Shaping a minibinder against an ABC transporter ATP-binding protein

A tryptophan in a surface loop is the most distinctive residue of the site considered here, on a multidrug ABC transporter ATP-binding protein from Eubacteriales. The binder is a helical protein of 77 residues. Every structure and binding effect described comes from prediction, so each is a plausible estimate and none is a measurement.

The target sequence is: MPYIEVKNYSKTLKKRLVLDDANLEVVKGEVVGLYGRNGSGKTMLLRAIAGLILPDEGMVLVNGVELKGSNRFPKSCGLIIETLEFWDNLDAKSTLEVISAVNNIASEDDIARALARVGLDPNDKTKVKKFSLGMKQKLAIAQAIFEKPDLLLLDEPTNSLDKESRDNFVKIIKEEKERGCTIIISSHIMEDLNNCCDRIVEIESGKIRN

The starting binder is: QRFVELLEKAESYQDIEEILEKNPELRKKLVKYLIEELGFENEDEIIAFFKHFSALGLYEVRKFAKKVKENPDFLEQ

Co-folded model of the target and the binder:
């Protein structure tokens, strides 16, 4: 039984058909790569599965629940989408503490462990305004995983990472899969998807290629 | 404007709630902004959005504050 079902999903935004009769099924615990060029619909498909956009036609179900009304958003989801701007004057640990306070799910140890996993020192007081793009991307990965979600939706998560950090990202994905997480990763770099995904699905002009 | 600057610099969800409680007009404008920009139907969906995607929700509040700070006429719609 599929954990994620995107069924005949079409969406037009600002007179542009961004998803065109898209269909996708993902089983629980599967790591699926979305491969395609910029503008192909990768980001929009992730937004659809996150409930951040609603379809003109079709539907999305997560764990058997249609994303609409009071169930618009998946229950447990870590997300990298768009370039997040964190608070310039916070360090990495404080940034995750602010985010964690909304639901109070992650402990102080969970925060420290997530930062260490992405290669950031949890005791480093360096402010985010001084972070390189690579450090900002590592923080985005940490914020997506630190609450141990059942679903990860990751849009171009390896951008700005050097080779060693991309290899470490692959390790993190394998660990999250082993924990039972269902994961969708978008990328325009096939090698990054081949290294960690169970299968790869192509998207072009808002259409998913089977 | 002073509340807008405080909102942009807020470092906790509790700070944001306090700021918005003290400025109901700013709260109404933020709610309208989120409904229009993110396609929500009502405030309950905004609350759910913050609970499910807290990092993105906090980012949207900061983005709103920046837009108001840079263009005070932004709220006159």
């Amino acid at each position: 039984m599929p954990y994620i079902e995107v069924k005949n999903y079409s969406k037009t935004l600002k007179k542009r058909l961004v998803l065109d009769d898209a269909n996708l099924e993902v089983v629980k615990g599967e790591v699926v790569g979305l491969y395609g060029r910029n503008g192909s619909g990768k980001t929009m498909l992730l937004r659809a599965i996150a409930g951040l956009i609603l379809p003109d036609e079709g539907m999305v179900l997560v764990n058997g629940v249609e994303l609409k009304g009071s169930n618009r958003f998946p229950k447990s989801c870590g997300l990298i989408i768009e370039t997040l701007e964190f608070w310039d004057n916070l360090d990495a640990k404080s940034t995750l503490e602010v985010i964690s306070a909304v639901n109070n799910i992650a402990s102080e140890d969970d925060i420290a462990r997530a930062l260490a996993r992405v290669g950031l020192d949890p005791n480093d007081k360096t402010k985010v305004k001084k972070f390189s793009l690579g450090m900002k991307q590592k923080l985005a990965i940490a914020q997506a995983i630190f609450e141990k979600p059942d679903l990860l939706l990751l849009d171009e998560p390896t951008n700005s990472l050097d080779k060693e950090s991309r290899d470490n990202f692959v390790k993190i994905i394998k660990e999250e899969k082993e924990r039972g997480c269902t994961i969708i990763i978008s990328s325009h770099i096939m090698e990054d998807l081949n290294n960690c995904c169970d299968r790869i699905v192509e998207i072009e002009s808002g259409k998913i290629r089977n | 404007q002073r509340f807008v600057e405080l909102l942009e610099k807020a470092e906790s969800y509790q700070d944001i709630e306090e700021i918005l409680e003290k400025n109901p007009e700013l709260r109404k404008k933020l709610v309208k902004y989120l409904i229009e920009e993110l396609g929500f139907e009502n405030e309950d969906e905004i609350i759910a959005f913050f609970k499910h995607f807290s990092a993105l929700g906090l980012y949207e509040v900061r983005k709103f504050a920046k837009k108001v700070k840079e263009n005070p006429d932004f709220l006159e719609q």

At the start, the binder's fifth helix lies across the site, with L58 against target W87 and I99 and Y59 against target L84 and E85. Binder F53, in the preceding loop, occupies a pocket formed by target A50, L52, F73, P74, C77 and L79. Binder F40, F49 and H52 gather around target F73, while binder E45 forms a salt bridge with target R72. Each round modifies the best design so far and is judged against it.

The first round, F40→W/S54→I/L56→Y, makes the modelled interaction much weaker. The binder can no longer be placed reliably, so there are no new contacts to examine. Binder F40 had rested against target R72 and F73, L56 against target L52, and S54 had hydrogen bonded to the backbone of target I99. All three replacements are bulkier, which suggests crowding.

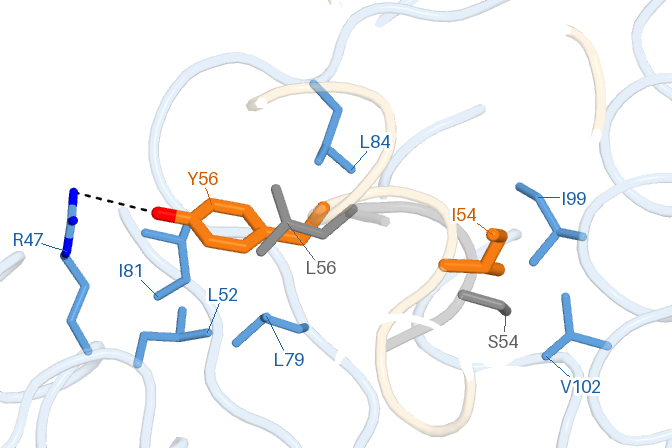
Binder L56→Y and S54→I near target L52, I99 and V102, with old side chains gray, new ones orange and target residues blue. Dashes in these pictures mark polar contacts in a single prediction; the discussion ignores those that don't recur across predictions.

E45→L/F53→T is predicted to be very harmful, and leaves the binding arrangement uncertain. Leucine in the binder's fourth helix cannot keep the salt bridge to target R72, and threonine is probably too short to fill the pocket that held the phenyl ring. Either loss could be responsible.

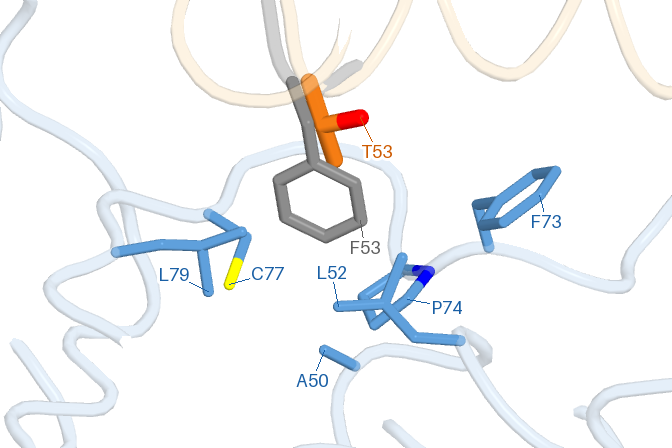
Binder F53→T among target A50, L52, F73, P74, C77 and L79.

With F40→I/F53→H, the modelled interaction gets stronger. Binder I40 only grazes target R72, where phenylalanine had lain against both R72 and F73. Binder H53 keeps a flat ring in the pocket, touching target A50, F73 and C77, and adds a hydrogen bond to the A50 backbone. Satisfying a polar backbone group within a greasy pocket may explain the gain, although the substitutions are not tested separately. Both are carried forward.

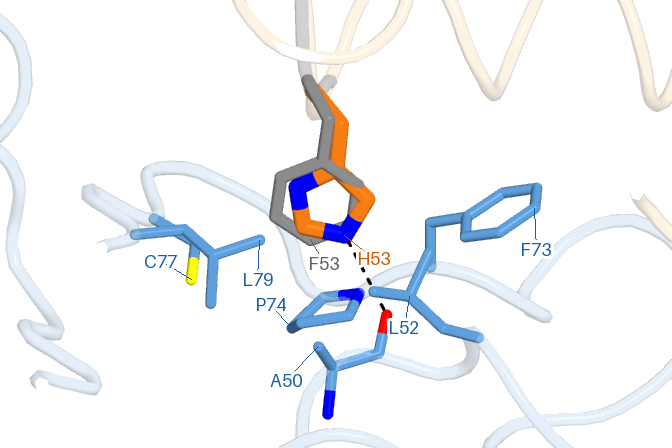
Binder F53→H with target A50, F73, C77 and their neighbours.

L56→M/L58→F, in the fifth helix, weakens the modelled interaction. Binder M56 keeps the contact with target L52 and extends to I81. Binder F58 stays against target W87, V98 and I99 but loses V102. These modest changes do not clearly explain the result, and the pair is dropped.

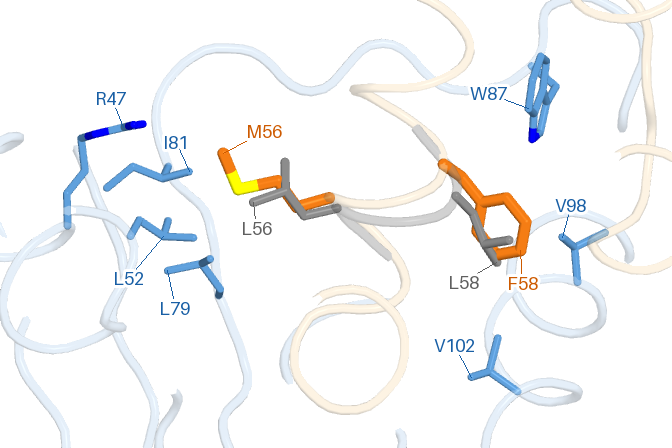
Binder L58→F and L56→M near target L52, I81, W87, V98 and V102.

The next round, L7→M/L58→S, is predicted to be strongly harmful. In the binder's first helix, M7 makes fuller contact with target W87 than leucine did, and binder S58 hydrogen bonds to the same tryptophan. Serine, however, gives up the nonpolar contacts with target W87, V98, I99 and V102. A hydrogen bond is probably poor compensation for uncovering this hydrophobic patch.

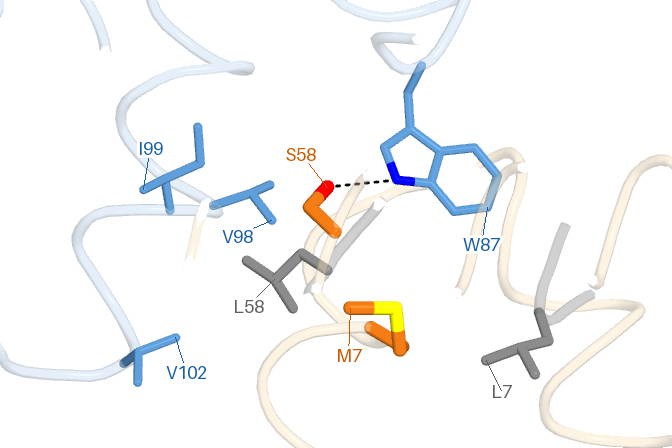
Binder L58→S and L7→M with target W87, V98, I99 and V102.

After F49→I/H52→L, the modelled interaction is far weaker and no dependable complex emerges. Both positions belong to the binder's fourth helix, where F49 had touched target L52 and F73, and H52 had touched target F73 and K75. Branched aliphatic side chains may fit around F73 less well than the rings they replace.

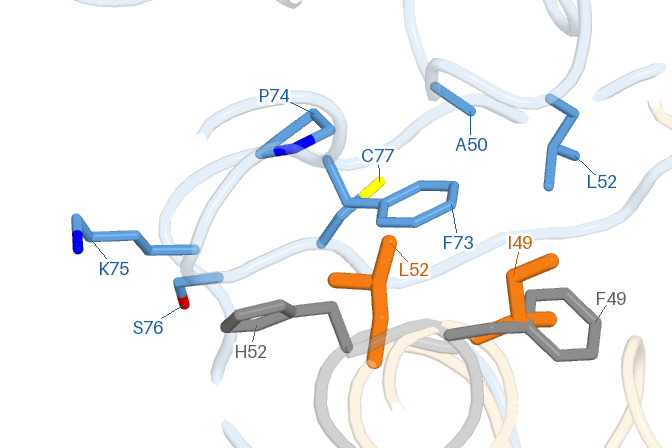
Binder H52→L and F49→I near target L52, F73 and K75.

E45→K/A48→M/K51→R, in the same helix, is also predicted to do considerable harm, with the binder's position left unresolved. Lysine puts a positive charge where glutamate had paired with target R72, making repulsion a plausible cause. Methionine adds bulk where alanine had just reached target F73. Binder K51 had bonded to target N103 through a backbone hydrogen bond, which arginine could in principle retain.

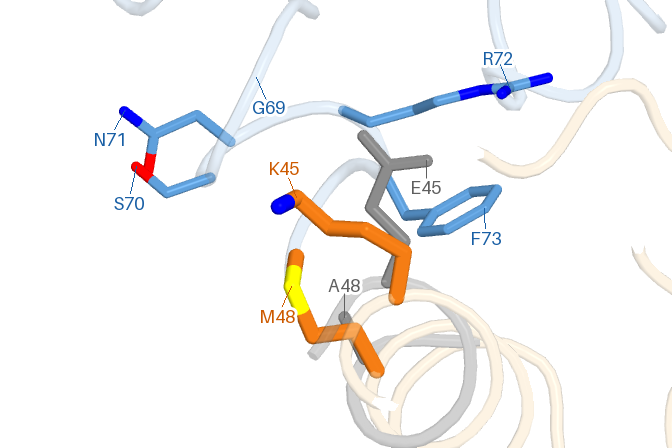
Binder E45→K and A48→M beside target R72 and F73.

L38→Y/Y59→S is predicted to be helpful. Binder Y38, in the third helix, keeps the backbone hydrogen bond to target R72 and adds contact with target L52. Where tyrosine had touched target E85, the small S59 lies against L84 and E85 and hydrogen bonds to the E85 backbone. Elsewhere, binder H53 reaches target L79 and binder A55 reaches target Q143, hinting at a closer overall fit. Both substitutions enter the best design so far.

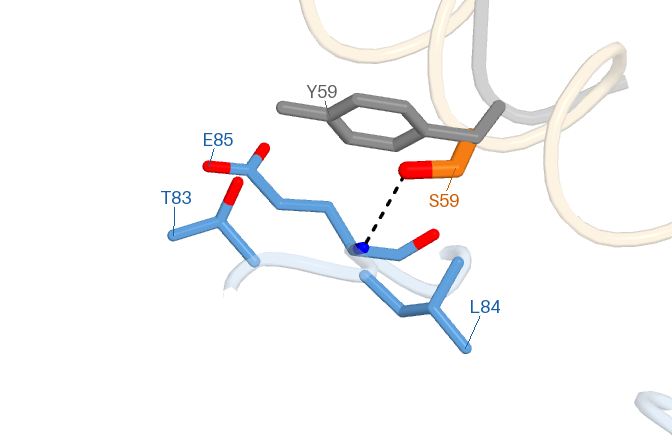
Binder Y59→S beside target T83, L84 and E85.

Under L7→H/V61→R, the modelled interaction weakens sharply. Binder L7 had made a backbone hydrogen bond with target W87, and V61, in the fifth helix, had rested against that residue. Neither replacement holds a lasting contact, and binder I16 also loses W87. More polar side chains seem poorly suited to the surroundings of this ring.

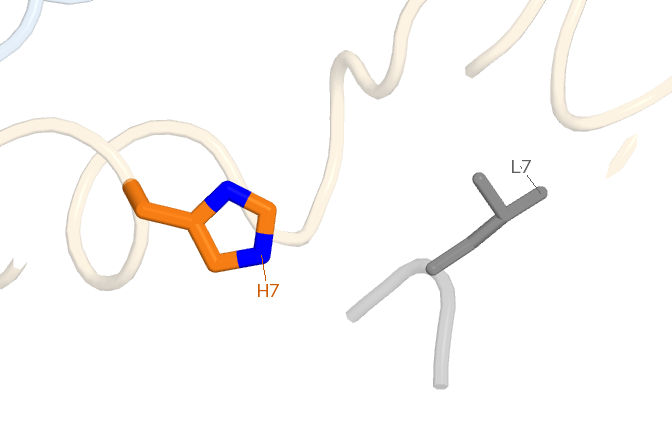
Binder L7→H, with the old binder superposed on the new pose and no target residue near enough to be drawn.

The pair A55→S/L58→E is predicted to be very harmful. Binder S55 stays against target I99 and turns its contact with Q143 into a hydrogen bond. Binder E58 keeps target V98 but loses I99. A carboxylate is costly to bury on a hydrophobic patch, so this result, like the one with serine, suggests that position 58 should be nonpolar.

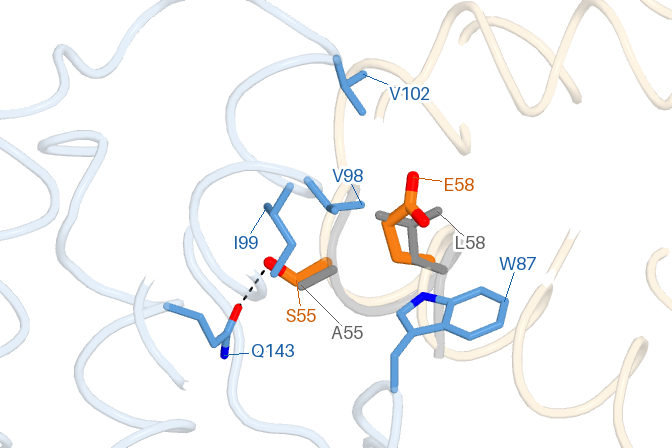
Binder L58→E and A55→S with target W87, V98, I99, V102 and Q143.

Y13→M/E45→Y/A55→E leaves the modelled interaction much weaker, without a trustworthy placement of the binder. Y13, in its second helix, had touched target A101 and V102. Tyrosine at binder position 45 removes the charge that paired with target R72, and glutamate at 55 brings bulk and charge up against target I99. Each is a plausible liability.

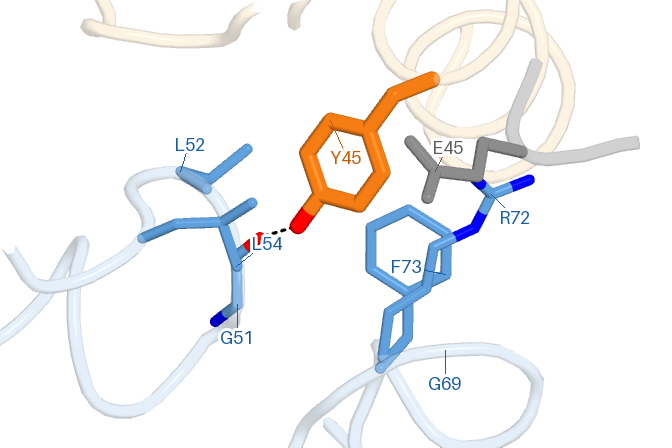
Binder E45→Y near target R72 and F73.

E8→Y/L58→F/E60→Q strengthens the modelled interaction. Binder E8 had only brushed target W87 and N89, whereas Y8 hydrogen bonds to target D88. Binder Q60 hydrogen bonds to target E82, where glutamate had no stable contact. Both changes remove negative charge near an acidic loop, which probably helps. Binder F58 meets target W87, V98 and V102, in place of leucine's V98 and I99, and binder A10 and E11 engage target W87. Since L58→F also appeared in a weaker design, its value may depend on its partners. All three are kept.

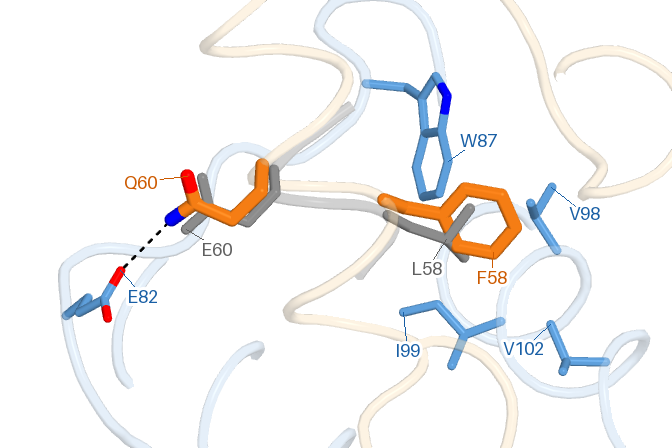
Binder L58→F and E60→Q with target E82, W87, V98, I99 and V102.

For E37→F/H52→W/H53→E, the prediction is a much weaker interaction. Binder F37, in the third helix, exchanges a glancing contact with target L52 for a backbone hydrogen bond with target R47. Binder W52 moves into the pocket and bonds to the backbone of target P74. Binder E53 retains only target L79, losing the bond to A50. The tryptophan apparently cannot make up for replacing the histidine with a charge at the pocket's edge.

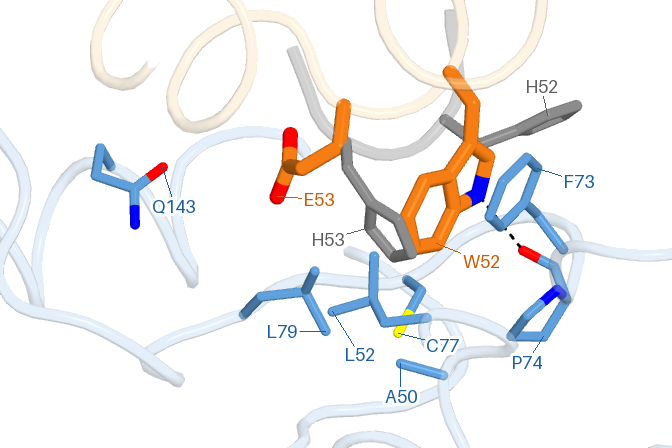
Binder H52→W and H53→E among target A50, L52, F73, P74, C77 and L79.

F49→Y/K63→R/K66→E is predicted to be highly harmful. Binder Y49 preserves the contacts with target L52 and F73. Binder R63 trades a hydrogen bond to the backbone of target T83 for a salt bridge with E85, while binder E66 loses the salt bridge that lysine made to E85. Binder A10 and E11 also let go of target W87. Reversing a charge beside the acidic loop may be the main cost.

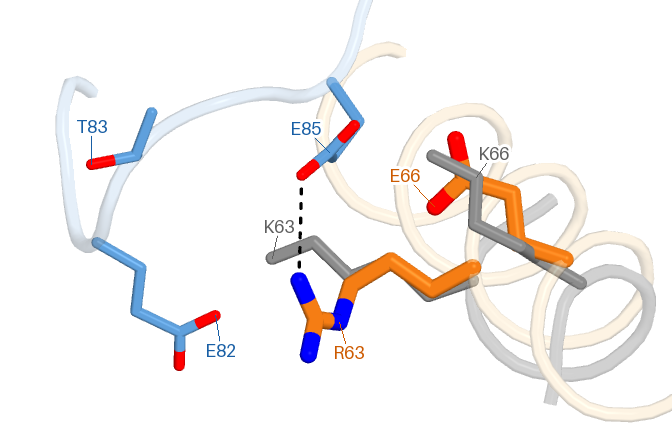
Binder K63→R and K66→E near target E82, T83 and E85.

With A48→L/H52→D/S59→Y, the modelled interaction is essentially unchanged. Binder L48 adds target S70 to its contact with F73, while binder D52 keeps target F73 but loses K75. Binder Y59 hydrogen bonds to the backbone of target T83 instead of E85, and binder K63 loses its contacts with both. Gains and losses may cancel, and serine at 59 appears dispensable. The substitutions are not adopted.

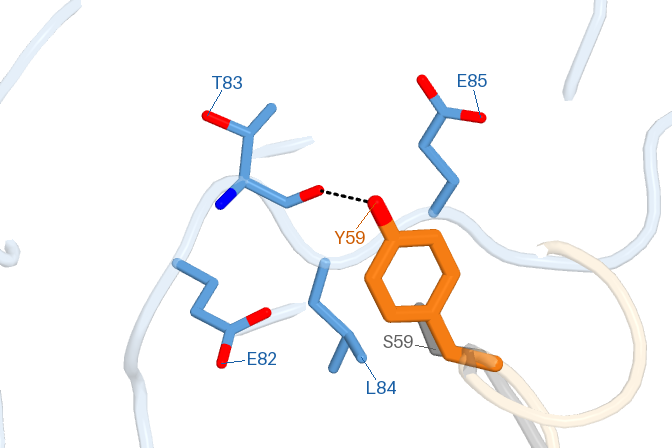
Binder S59→Y beside target E82, T83, L84 and E85.

The best design overall carries E8→Y/L38→Y/F40→I/F53→H/L58→F/Y59→S/E60→Q. Its interface is confidently modelled, and its predicted interaction is far stronger than that of the starting binder.

Its sequence is: QRFVELLYKAESYQDIEEILEKNPELRKKLVKYLIEEYGIENEDEIIAFFKHHSALGFSQVRKFAKKVKENPDFLEQ

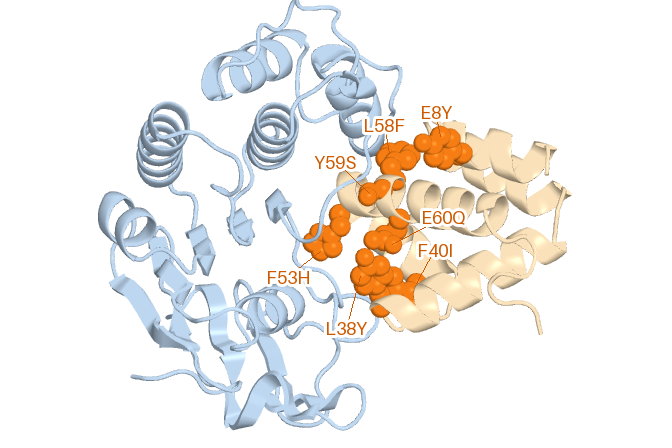
The final complex, with the target pale blue, the binder pale orange and the side chains that differ from the start shown as orange spheres.

Because substitutions always come in groups, the preferences of this target remain inferences. The predictions favor a ring at binder position 53, particularly histidine bonded to the backbone of target A50, with F49 alongside target F73 and glutamate at 45 facing target R72. They favor leucine or phenylalanine at binder position 58 over the patch around target W87 and V98, and alanine at 55 against target I99. Along the acidic loop containing target E82, E85 and D88, they favor hydrogen bond donors at binder positions 8, 59 and 60 and lysine at 63 and 66. They disfavor short or acidic side chains at 53, polar ones at 58 or 61, loss of the acid at 45, and added negative charge facing the acidic loop.